The starting design was a 65-residue helical minibinder, modelled with its first two helices lying against the 50S ribosomal protein L31e from Thermoprotei.

Target: MSGEIKVWRSKIAPTTRGAIFRAKRWFYATFFSKAPEDKREASKRNWTQLARKLVEETNKEGVSDKGGRVIIYYKDEDGVFTPIRAEVEVYVLEPIKTITVPFTEGSETSENISEVEAEIEEE

Starting binder: QESEDEYEQRMDRIARRELERLRKAGKITEEQERELDAFFFVQLEELGGDAALEAMLRRAEAMSP

This is the structural model for those sequences.
């Protein structure tokens, strides 16, 4: 039924901003790529308004770089994405411990370790 | 090889860094930074990354005294 409220949830992402981009990917895959042209444009207008609000509210709360999940409550109104509300769950993600899992037995006590430069990212 | 999604997220990071630079330089307020960030995200939907960044920077200049 077109009046049924549906829910989409992201996985928990390293940042709420990243979770918003995951929601964007889901929106385009679900309501844009498979819809007739007139419904695509109506859905895109609605998505753009929702995305703007998500960015505005997470920025206002100072949580754009915190871990988080985006939850979207919406209706599919005859193929048009019609958001009702969204929720952003915000988390502090921190490491607890490092577990060493040996692969090679009898590792010797002197190790020559080089950090792979391509894995170092600047933020 | 960079996907369109990866490109847009990279452009988003660039835009946010540019806005932070402008705020720290005193050229925009914290509130204007937030407004421009949301404006950029809307422009990203309409124009694509390079044009959205240009539009954001032009709007930021218009806000400056």
């Amino acid at each position: 039924m077109s009046g049924e409220i549906k829910v989409w949830r992201s996985k928990i992402a390293p940042t709420t901003r990243g979770a918003i981009f995951r929601a964007k990917r889901w929106f385009y895959a679900t309501f844009f790529s498979k819809a007739p042209e007139d419904k695509r444009e109506a859905s895109k207008r609605n998505w753009t308004q929702l995305a703007r609000k998500l960015v505005e509210e997470t920025n206002k709360e100072g949580v754009s770089d915190k871990g988080g999940r985006v939850i979207i409550y919406y209706k599919d109104e005859d193929g048009v994405f019609t958001p009702i509300r969204a929720e952003v769950e915000v988390y502090v993600l921190e490491p607890i411990k490092t577990i060493t899992v040996p692969f090679t037995e009898g590792s010797e006590t002197s190790e020559n370790i080089s950090e792979v430069e391509a894995e170092i990212e600047e933020e | 090889q960079e996907s369109e999604d990866e490109y847009e997220q990279r452009m988003d990071r660039i835009a946010r860094r540019e806005l932070e630079r402008l705020r720290k330089a005193g050229k925009i307020t914290e509130e204007q930074e937030r407004e421009l960030d949301a404006f950029f995200f809307v422009q990203l939907e309409e124009l694509g990354g390079d044009a959205a960044l240009e539009a954001m920077l032009r709007r930021a200049e218009a806000m400056s005294p």

On the binder's first helix, Asp5, Glu8 and Asp12 paired with target Arg25, Lys24 and Arg17, respectively. On its second, Phe41 rested in a hydrophobic patch formed by target Ile20, Phe21, Ala51 and Val55.

Every binding verdict here was computed from the interface of a predicted structure, and nothing was measured. Each trial altered the template, meaning the best design so far.

## Trial 1: positions 9 and 45

The binder's substitutions were glutamine 9 to glutamate and glutamate 45 to aspartate. Gln9 had touched target Phe21, while Glu45 reached target Lys24, Tyr28, Lys44, Trp47 and Thr48. With both made, predicted binding went up.

Glu9 added a salt bridge to target Arg25. The shorter Asp45 kept target Lys24, Tyr28 and Trp47, and binder Glu46 now paired with target Lys44. Better charge pairing probably helped, and this became the template.

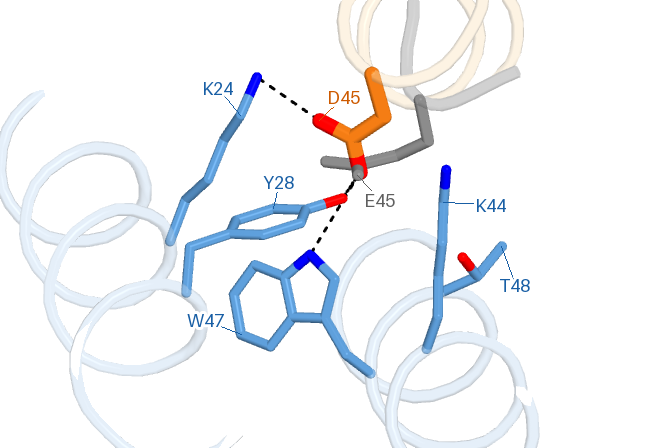
Glutamate 45 to aspartate near target Lys24, Tyr28 and Trp47, with the old side chain gray, the new orange and the target blue. Dashes in these pictures mark polar contacts in a single prediction; some don't hold up in repeat predictions, and the text doesn't count them.

## Trial 2: positions 16, 37 and 46

This trial changed arginine 16 to histidine, aspartate 37 to glutamine and glutamate 46 to serine. The originals had formed salt bridges with target Asp65, Arg17 and Lys44, respectively. Afterward, the binder was predicted to bind far more loosely.

It could not be placed reliably, perhaps because so much charge pairing disappeared at once. The template stood.

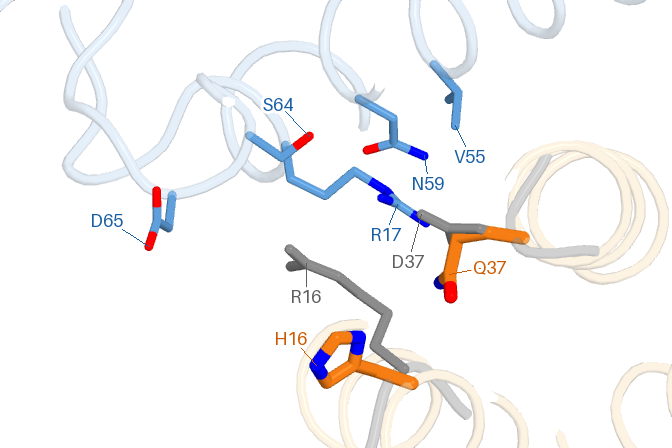
Aspartate 37 to glutamine and arginine 16 to histidine, near target Arg17, Asn59 and Asp65.

## Trial 3: positions 12 and 16

Aspartate 12 to leucine came with arginine 16 to isoleucine. Asp12 had touched target Arg17 and Phe21, and Arg16 had paired with target Asp65 despite the like charge of Arg17 nearby. The pair was expected to weaken binding greatly.

No dependable binding mode emerged, plausibly because hydrocarbon side chains cannot replace salt bridges. Neither was kept.

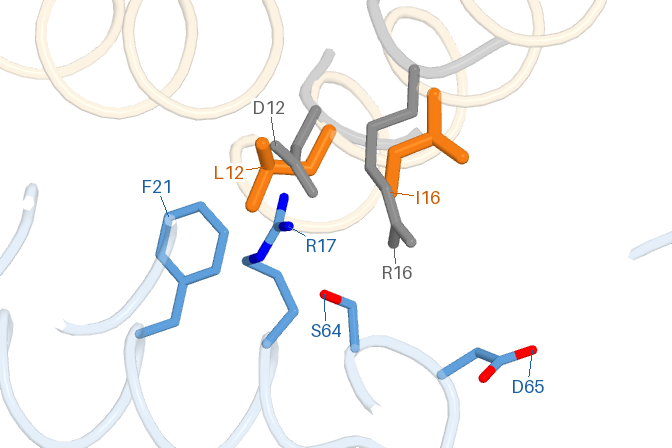
Aspartate 12 to leucine and arginine 16 to isoleucine, near target Arg17, Phe21 and Asp65.

## Trial 4: positions 5, 12 and 17

The substitutions were aspartate 5 to glutamine, aspartate 12 to glutamine and the binder's own arginine 17 to asparagine. Their salt-bridge partners had been target Arg25, Arg17 and Glu123, respectively. Predicted binding fell steeply.

The binder's position became uncertain, and the set was dropped. Lost charges were a likely cause, though none could be singled out.

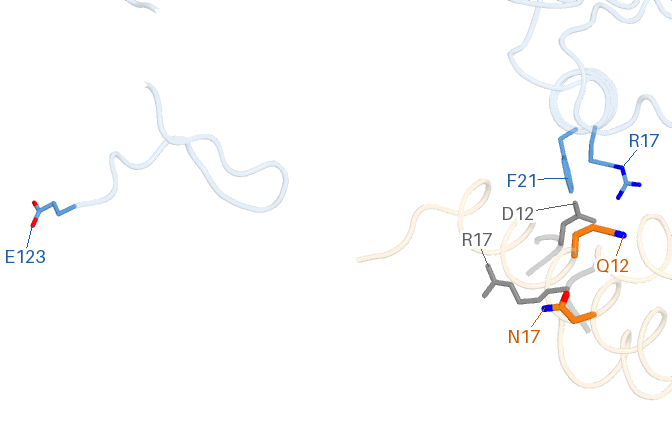
Aspartate 12 to glutamine and arginine 17 to asparagine, with target Arg17, Phe21 and Glu123.

## Trial 5: positions 34 and 41

Arginine 34 to leucine accompanied phenylalanine 41 to tyrosine. Arg34 had lain against target Asn59 and Lys60, and Phe41 in the hydrophobic patch. After these substitutions, the binder was predicted to bind more loosely, so the template stood.

Tyr41 kept the ring's contacts and hydrogen-bonded to the backbone of target Ile20. However, Leu34 lost target Lys60, and Asp45 lost its bond to target Trp47. Those losses, or the cost of burying a hydroxyl, may have outweighed the gain.

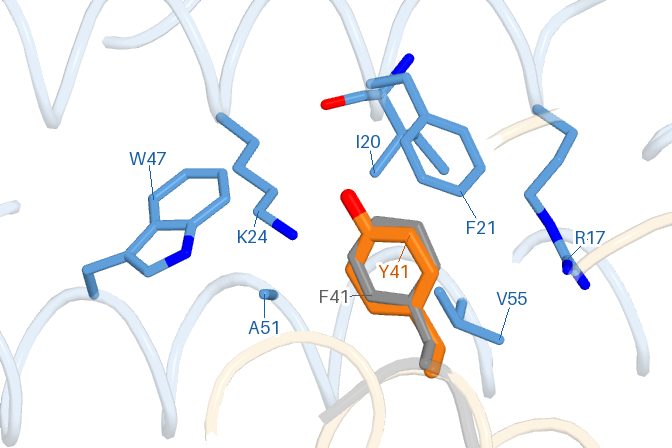
Phenylalanine 41 to tyrosine among target Ile20, Phe21, Ala51 and Val55.

## Trial 6: positions 37 and 46

Aspartate 37 to glutamate and glutamate 46 to aspartate altered length while preserving charge. Asp37 had engaged target Arg17 and Asn59, and Glu46 target Lys44. The exchange was expected to weaken binding severely and was discarded.

No trustworthy complex emerged, suggesting that reach mattered as well as charge for at least one acid.

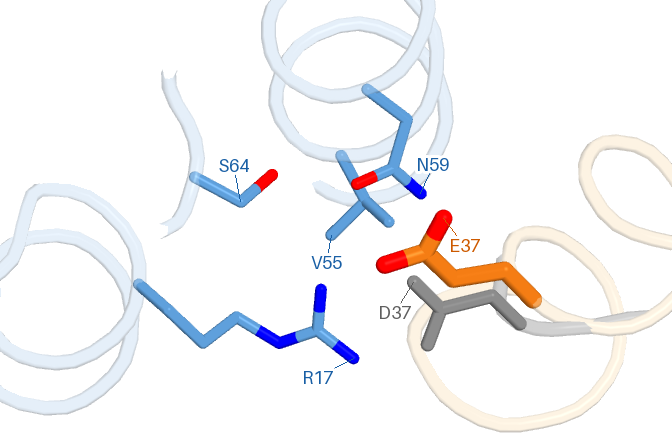
Aspartate 37 to glutamate, overlaid on the template's pose near target Arg17 and Asn59.

## Trial 7: positions 12 and 34

Aspartate 12 to glutamate came with arginine 34 to glutamine. Asp12 had contacted target Arg17 and Phe21, and Arg34 target Asn59 and Lys60. With both made, computed binding went down sharply.

The binder had no reliable placement, and neither was kept. A longer acid may have fitted poorly at position 12, although Gln34 could also have been responsible.

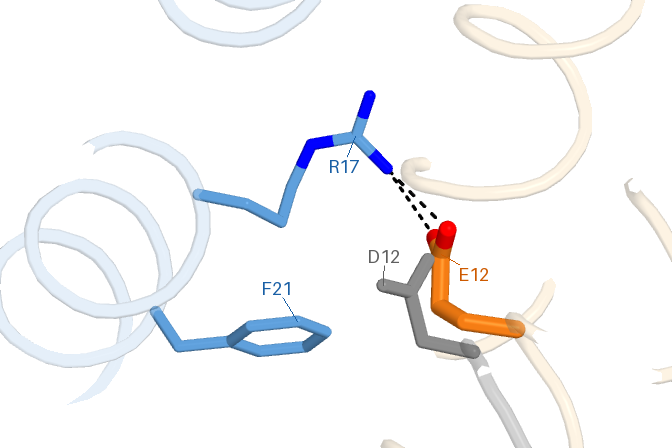
Aspartate 12 to glutamate beside target Arg17 and Phe21.

## Trial 8: position 41

Phenylalanine 41 to aspartate replaced the ring touching the target's hydrophobic patch and Arg17. Afterward, the binder was predicted to hold on far more weakly, and Phe41 stayed.

No convincing pose remained. A small charged group presumably could neither cover the patch nor shed its water cheaply.

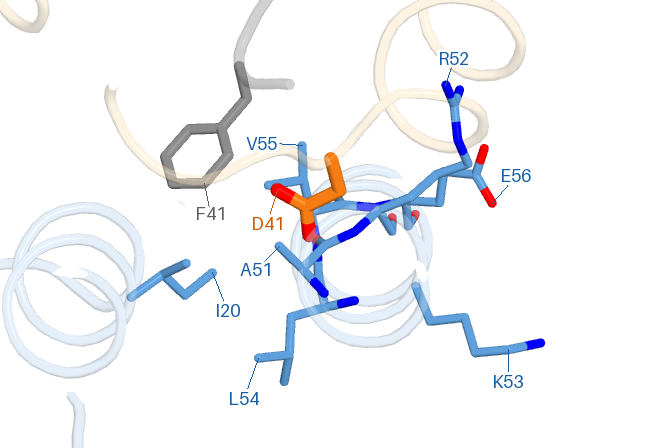
Phenylalanine 41 to aspartate, overlaid on the template's pose near target Ile20, Ala51 and Val55.

## Trial 9: positions 16 and 41

Arginine 16 to tyrosine joined phenylalanine 41 to threonine. Arg16 had paired with target Asp65, and Phe41 had covered the patch. Together they were expected to weaken binding greatly.

The complex could not be modelled with confidence, and both were dropped. Threonine was probably too small, though the missing salt bridge may have contributed.

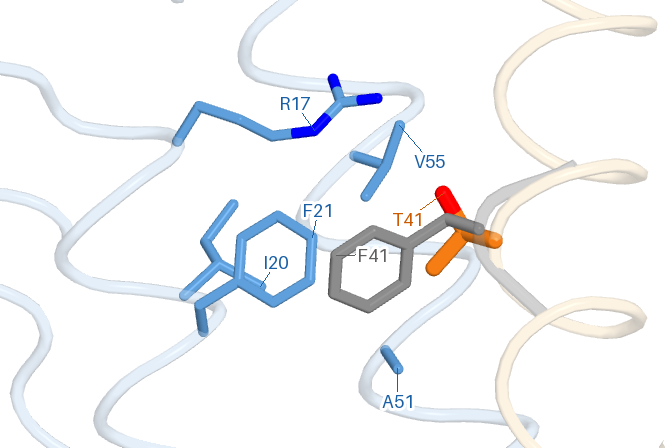
Phenylalanine 41 to threonine, overlaid on the template's pose near target Ile20, Phe21 and Val55.

## Trial 10: positions 5 and 13

The substitutions were aspartate 5 to asparagine and arginine 13 to methionine. Asp5 had paired with target Arg25, while Arg13 had no lasting target contact. Predicted binding stayed about level, and the template was retained.

Asn5 hydrogen-bonded to target Arg25, apparently an adequate replacement for the salt bridge. Met13 found no steady partner.

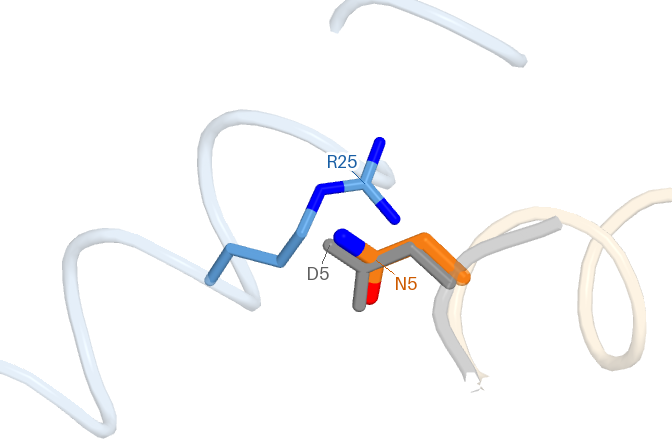
Aspartate 5 to asparagine beside target Arg25.

## Trial 11: position 41

Phenylalanine 41 to alanine left a methyl group where the ring had met the patch. After this substitution, the binder was predicted to bind much more loosely, and the template stood.

No reliable arrangement emerged. Since alanine is also nonpolar, the position seemed to need bulk as well.

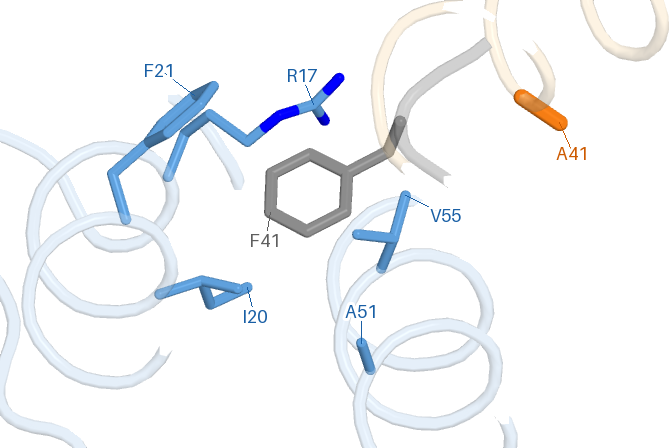
Phenylalanine 41 to alanine, overlaid on the template's pose near target Ile20, Phe21 and Val55.

## Trial 12: positions 34 and 46

Arginine 34 to tyrosine came with glutamate 46 to aspartate. Arg34 had touched target Asn59 and Lys60, and Glu46 target Lys44. The pair was expected to improve binding and entered the template.

Both kept their partners, while binder Glu8 gained target Arg25 and binder Asp37 gained target Val55. Tyrosine may have offered a broad surface without repelling Lys60. Tolerance of Asp46 also pointed to Glu37 as the likelier problem in trial 6.

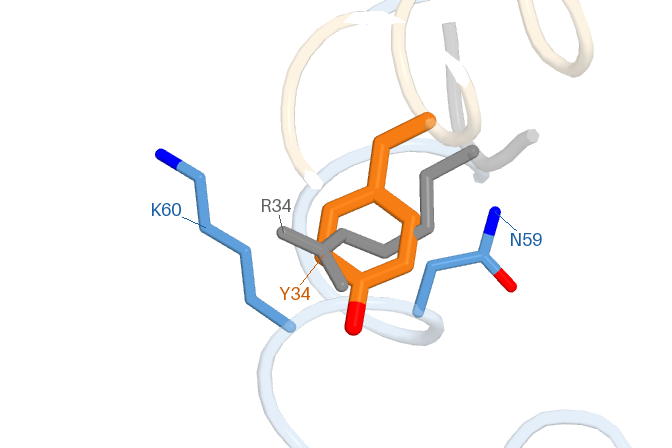
Arginine 34 to tyrosine against target Asn59 and Lys60.

## Trial 13: the third helix

This trial changed glycine 49 to proline, alanine 51 to glycine and glutamate 61 to alanine. None of these binder residues had steadily touched the target. Predicted binding went up, and all were carried forward.

The replacements also stayed off the interface, and binder Asp12, Arg16 and Phe41 stopped packing against target Arg17. The contacts did not explain the gain.

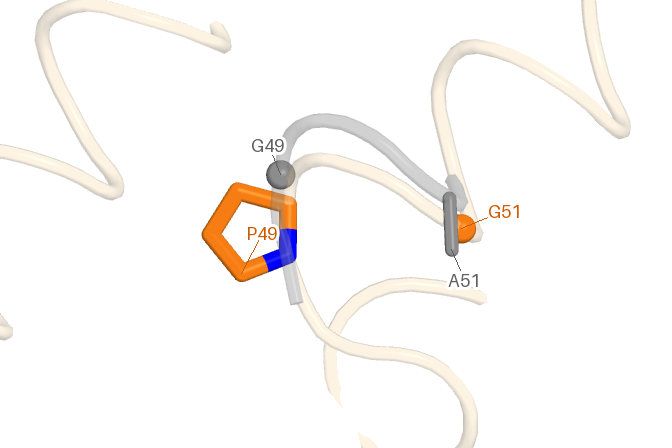
Glycine 49 to proline and alanine 51 to glycine in the binder.

## Trial 14: positions 39 and 45

Phenylalanine 39 to tryptophan accompanied aspartate 45 to glutamine. Phe39 had grazed target Arg52, and Asp45 had engaged target Lys24 and Tyr28. Afterward, the binder was predicted to bind much as before, so the template stood.

Trp39 remained peripheral, and binder Tyr34 lost target Lys60. Gln45 gave up the Lys24 salt bridge but hydrogen-bonded to target Tyr28, Trp47 and Thr48, perhaps an even trade.

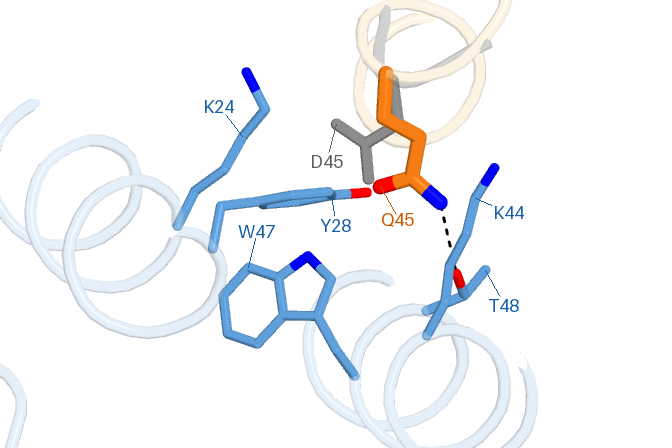
Aspartate 45 to glutamine among target Lys24, Tyr28, Trp47 and Thr48.

## Trial 15: position 4

Glutamate 4 to lysine reversed a first-helix charge with no steady target partner. It was expected to improve binding and joined the template.

Lys4 made no lasting contact either. Binder Phe41 and Asp45 now packed against target Lys24, and binder Val42 against target Ala51, although Asp45 lost its hydrogen bond to target Tyr28. The benefit was presumably indirect.

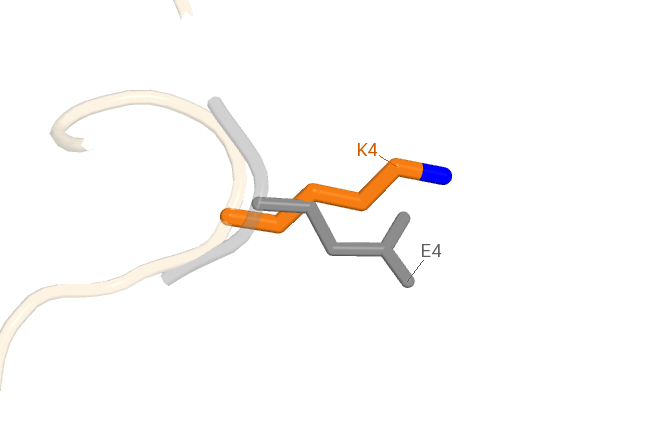
Glutamate 4 to lysine in the binder.

## Trial 16: positions 34, 35 and 39

The substitutions were tyrosine 34 to isoleucine, glutamate 35 to asparagine and phenylalanine 39 to asparagine. Tyr34 had rested on target Asn59 and Lys60, while Glu35 and Phe39 brushed target Glu56 and Arg52. Modelled binding dropped steeply, and none was kept.

The binder sat differently, with Ile34 against target Lys44 and Thr48, Asn35 hydrogen-bonded to that lysine, and Asn39 unengaged. The original residues may have helped orient the second helix.

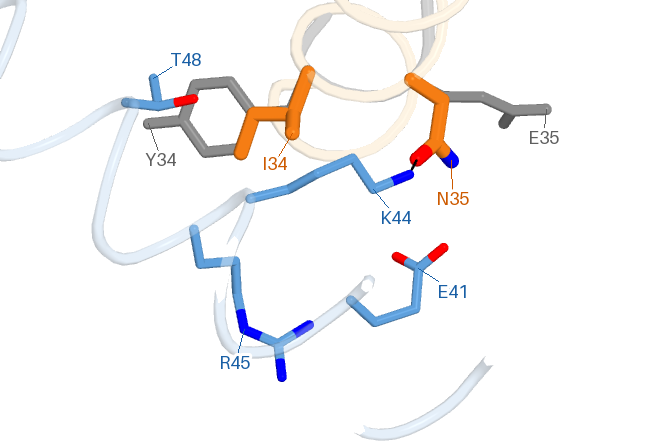
Tyrosine 34 to isoleucine and glutamate 35 to asparagine near target Lys44 and Thr48, with the old binder overlaid on the new pose.

## Trial 17: positions 9, 12 and 46

This trial changed glutamate 9 to glutamine, aspartate 12 to serine and aspartate 46 to glutamate. These acids had paired with target Arg25, Arg17 and Lys44, respectively. Afterward, the binder was predicted to bind more loosely, and the template stood.

Glu46 kept its salt bridge, but Ser12 offered target Arg17 only a hydrogen bond, and binder positions 8 and 9 lost their bridges to target Arg25. Reduced charge pairing was the probable cost.

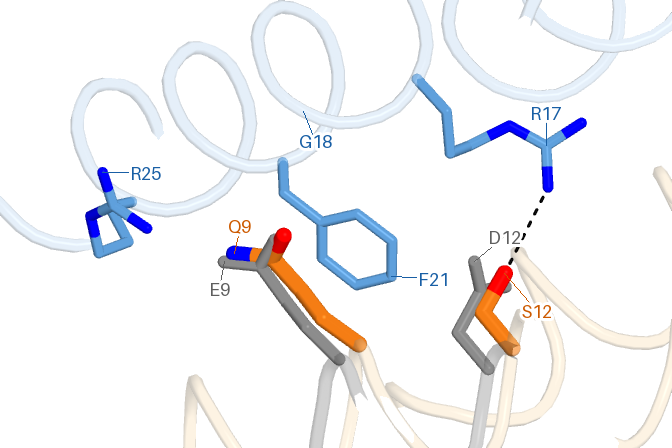
Glutamate 9 to glutamine and aspartate 12 to serine, near target Arg17, Phe21 and Arg25.

## The best design and its lessons

The template from trial 15 was best overall, with far better predicted binding than the start. It carried Lys4, Glu9, Tyr34, Asp45, Asp46, Pro49, Gly51 and Ala61.

Final binder: QESKDEYEERMDRIARRELERLRKAGKITEEQEYELDAFFFVQLDDLGPDGALEAMLRRAAAMSP

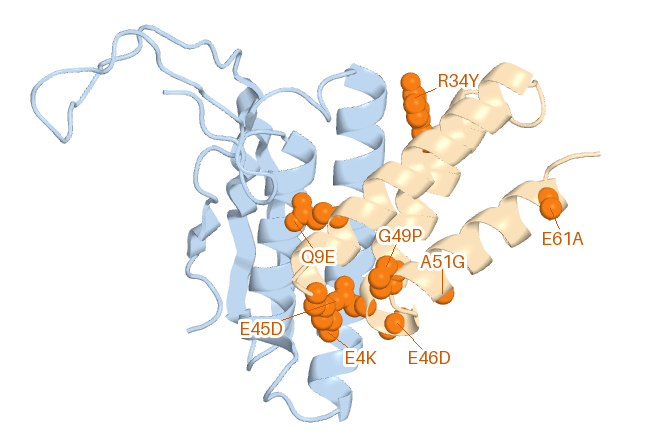
The final complex, with the target pale blue, the binder pale orange and side chains differing from the start as orange spheres.

The predictions favored a large nonpolar ring at binder position 41, covering target Ile20, Phe21, Ala51 and Val55, flanked by binder Ala38, Val42 and Leu44. Around it they favored acids facing the target's basic residues: Glu8 and Glu9 toward Arg25, Asp12 and Asp37 toward Arg17, Asp45 toward Lys24, and Asp46 toward Lys44. Binder Tyr34 covered target Asn59 and Lys60, and binder Arg16 paired with target Asp65. Neutral amides appeared acceptable at positions 5 and 45.

The clearest thing to avoid was a small residue at position 41. The predictions also disfavored removing several salt bridges together, or lengthening or neutralizing Asp12 or Asp37, although those substitutions were only tried alongside others.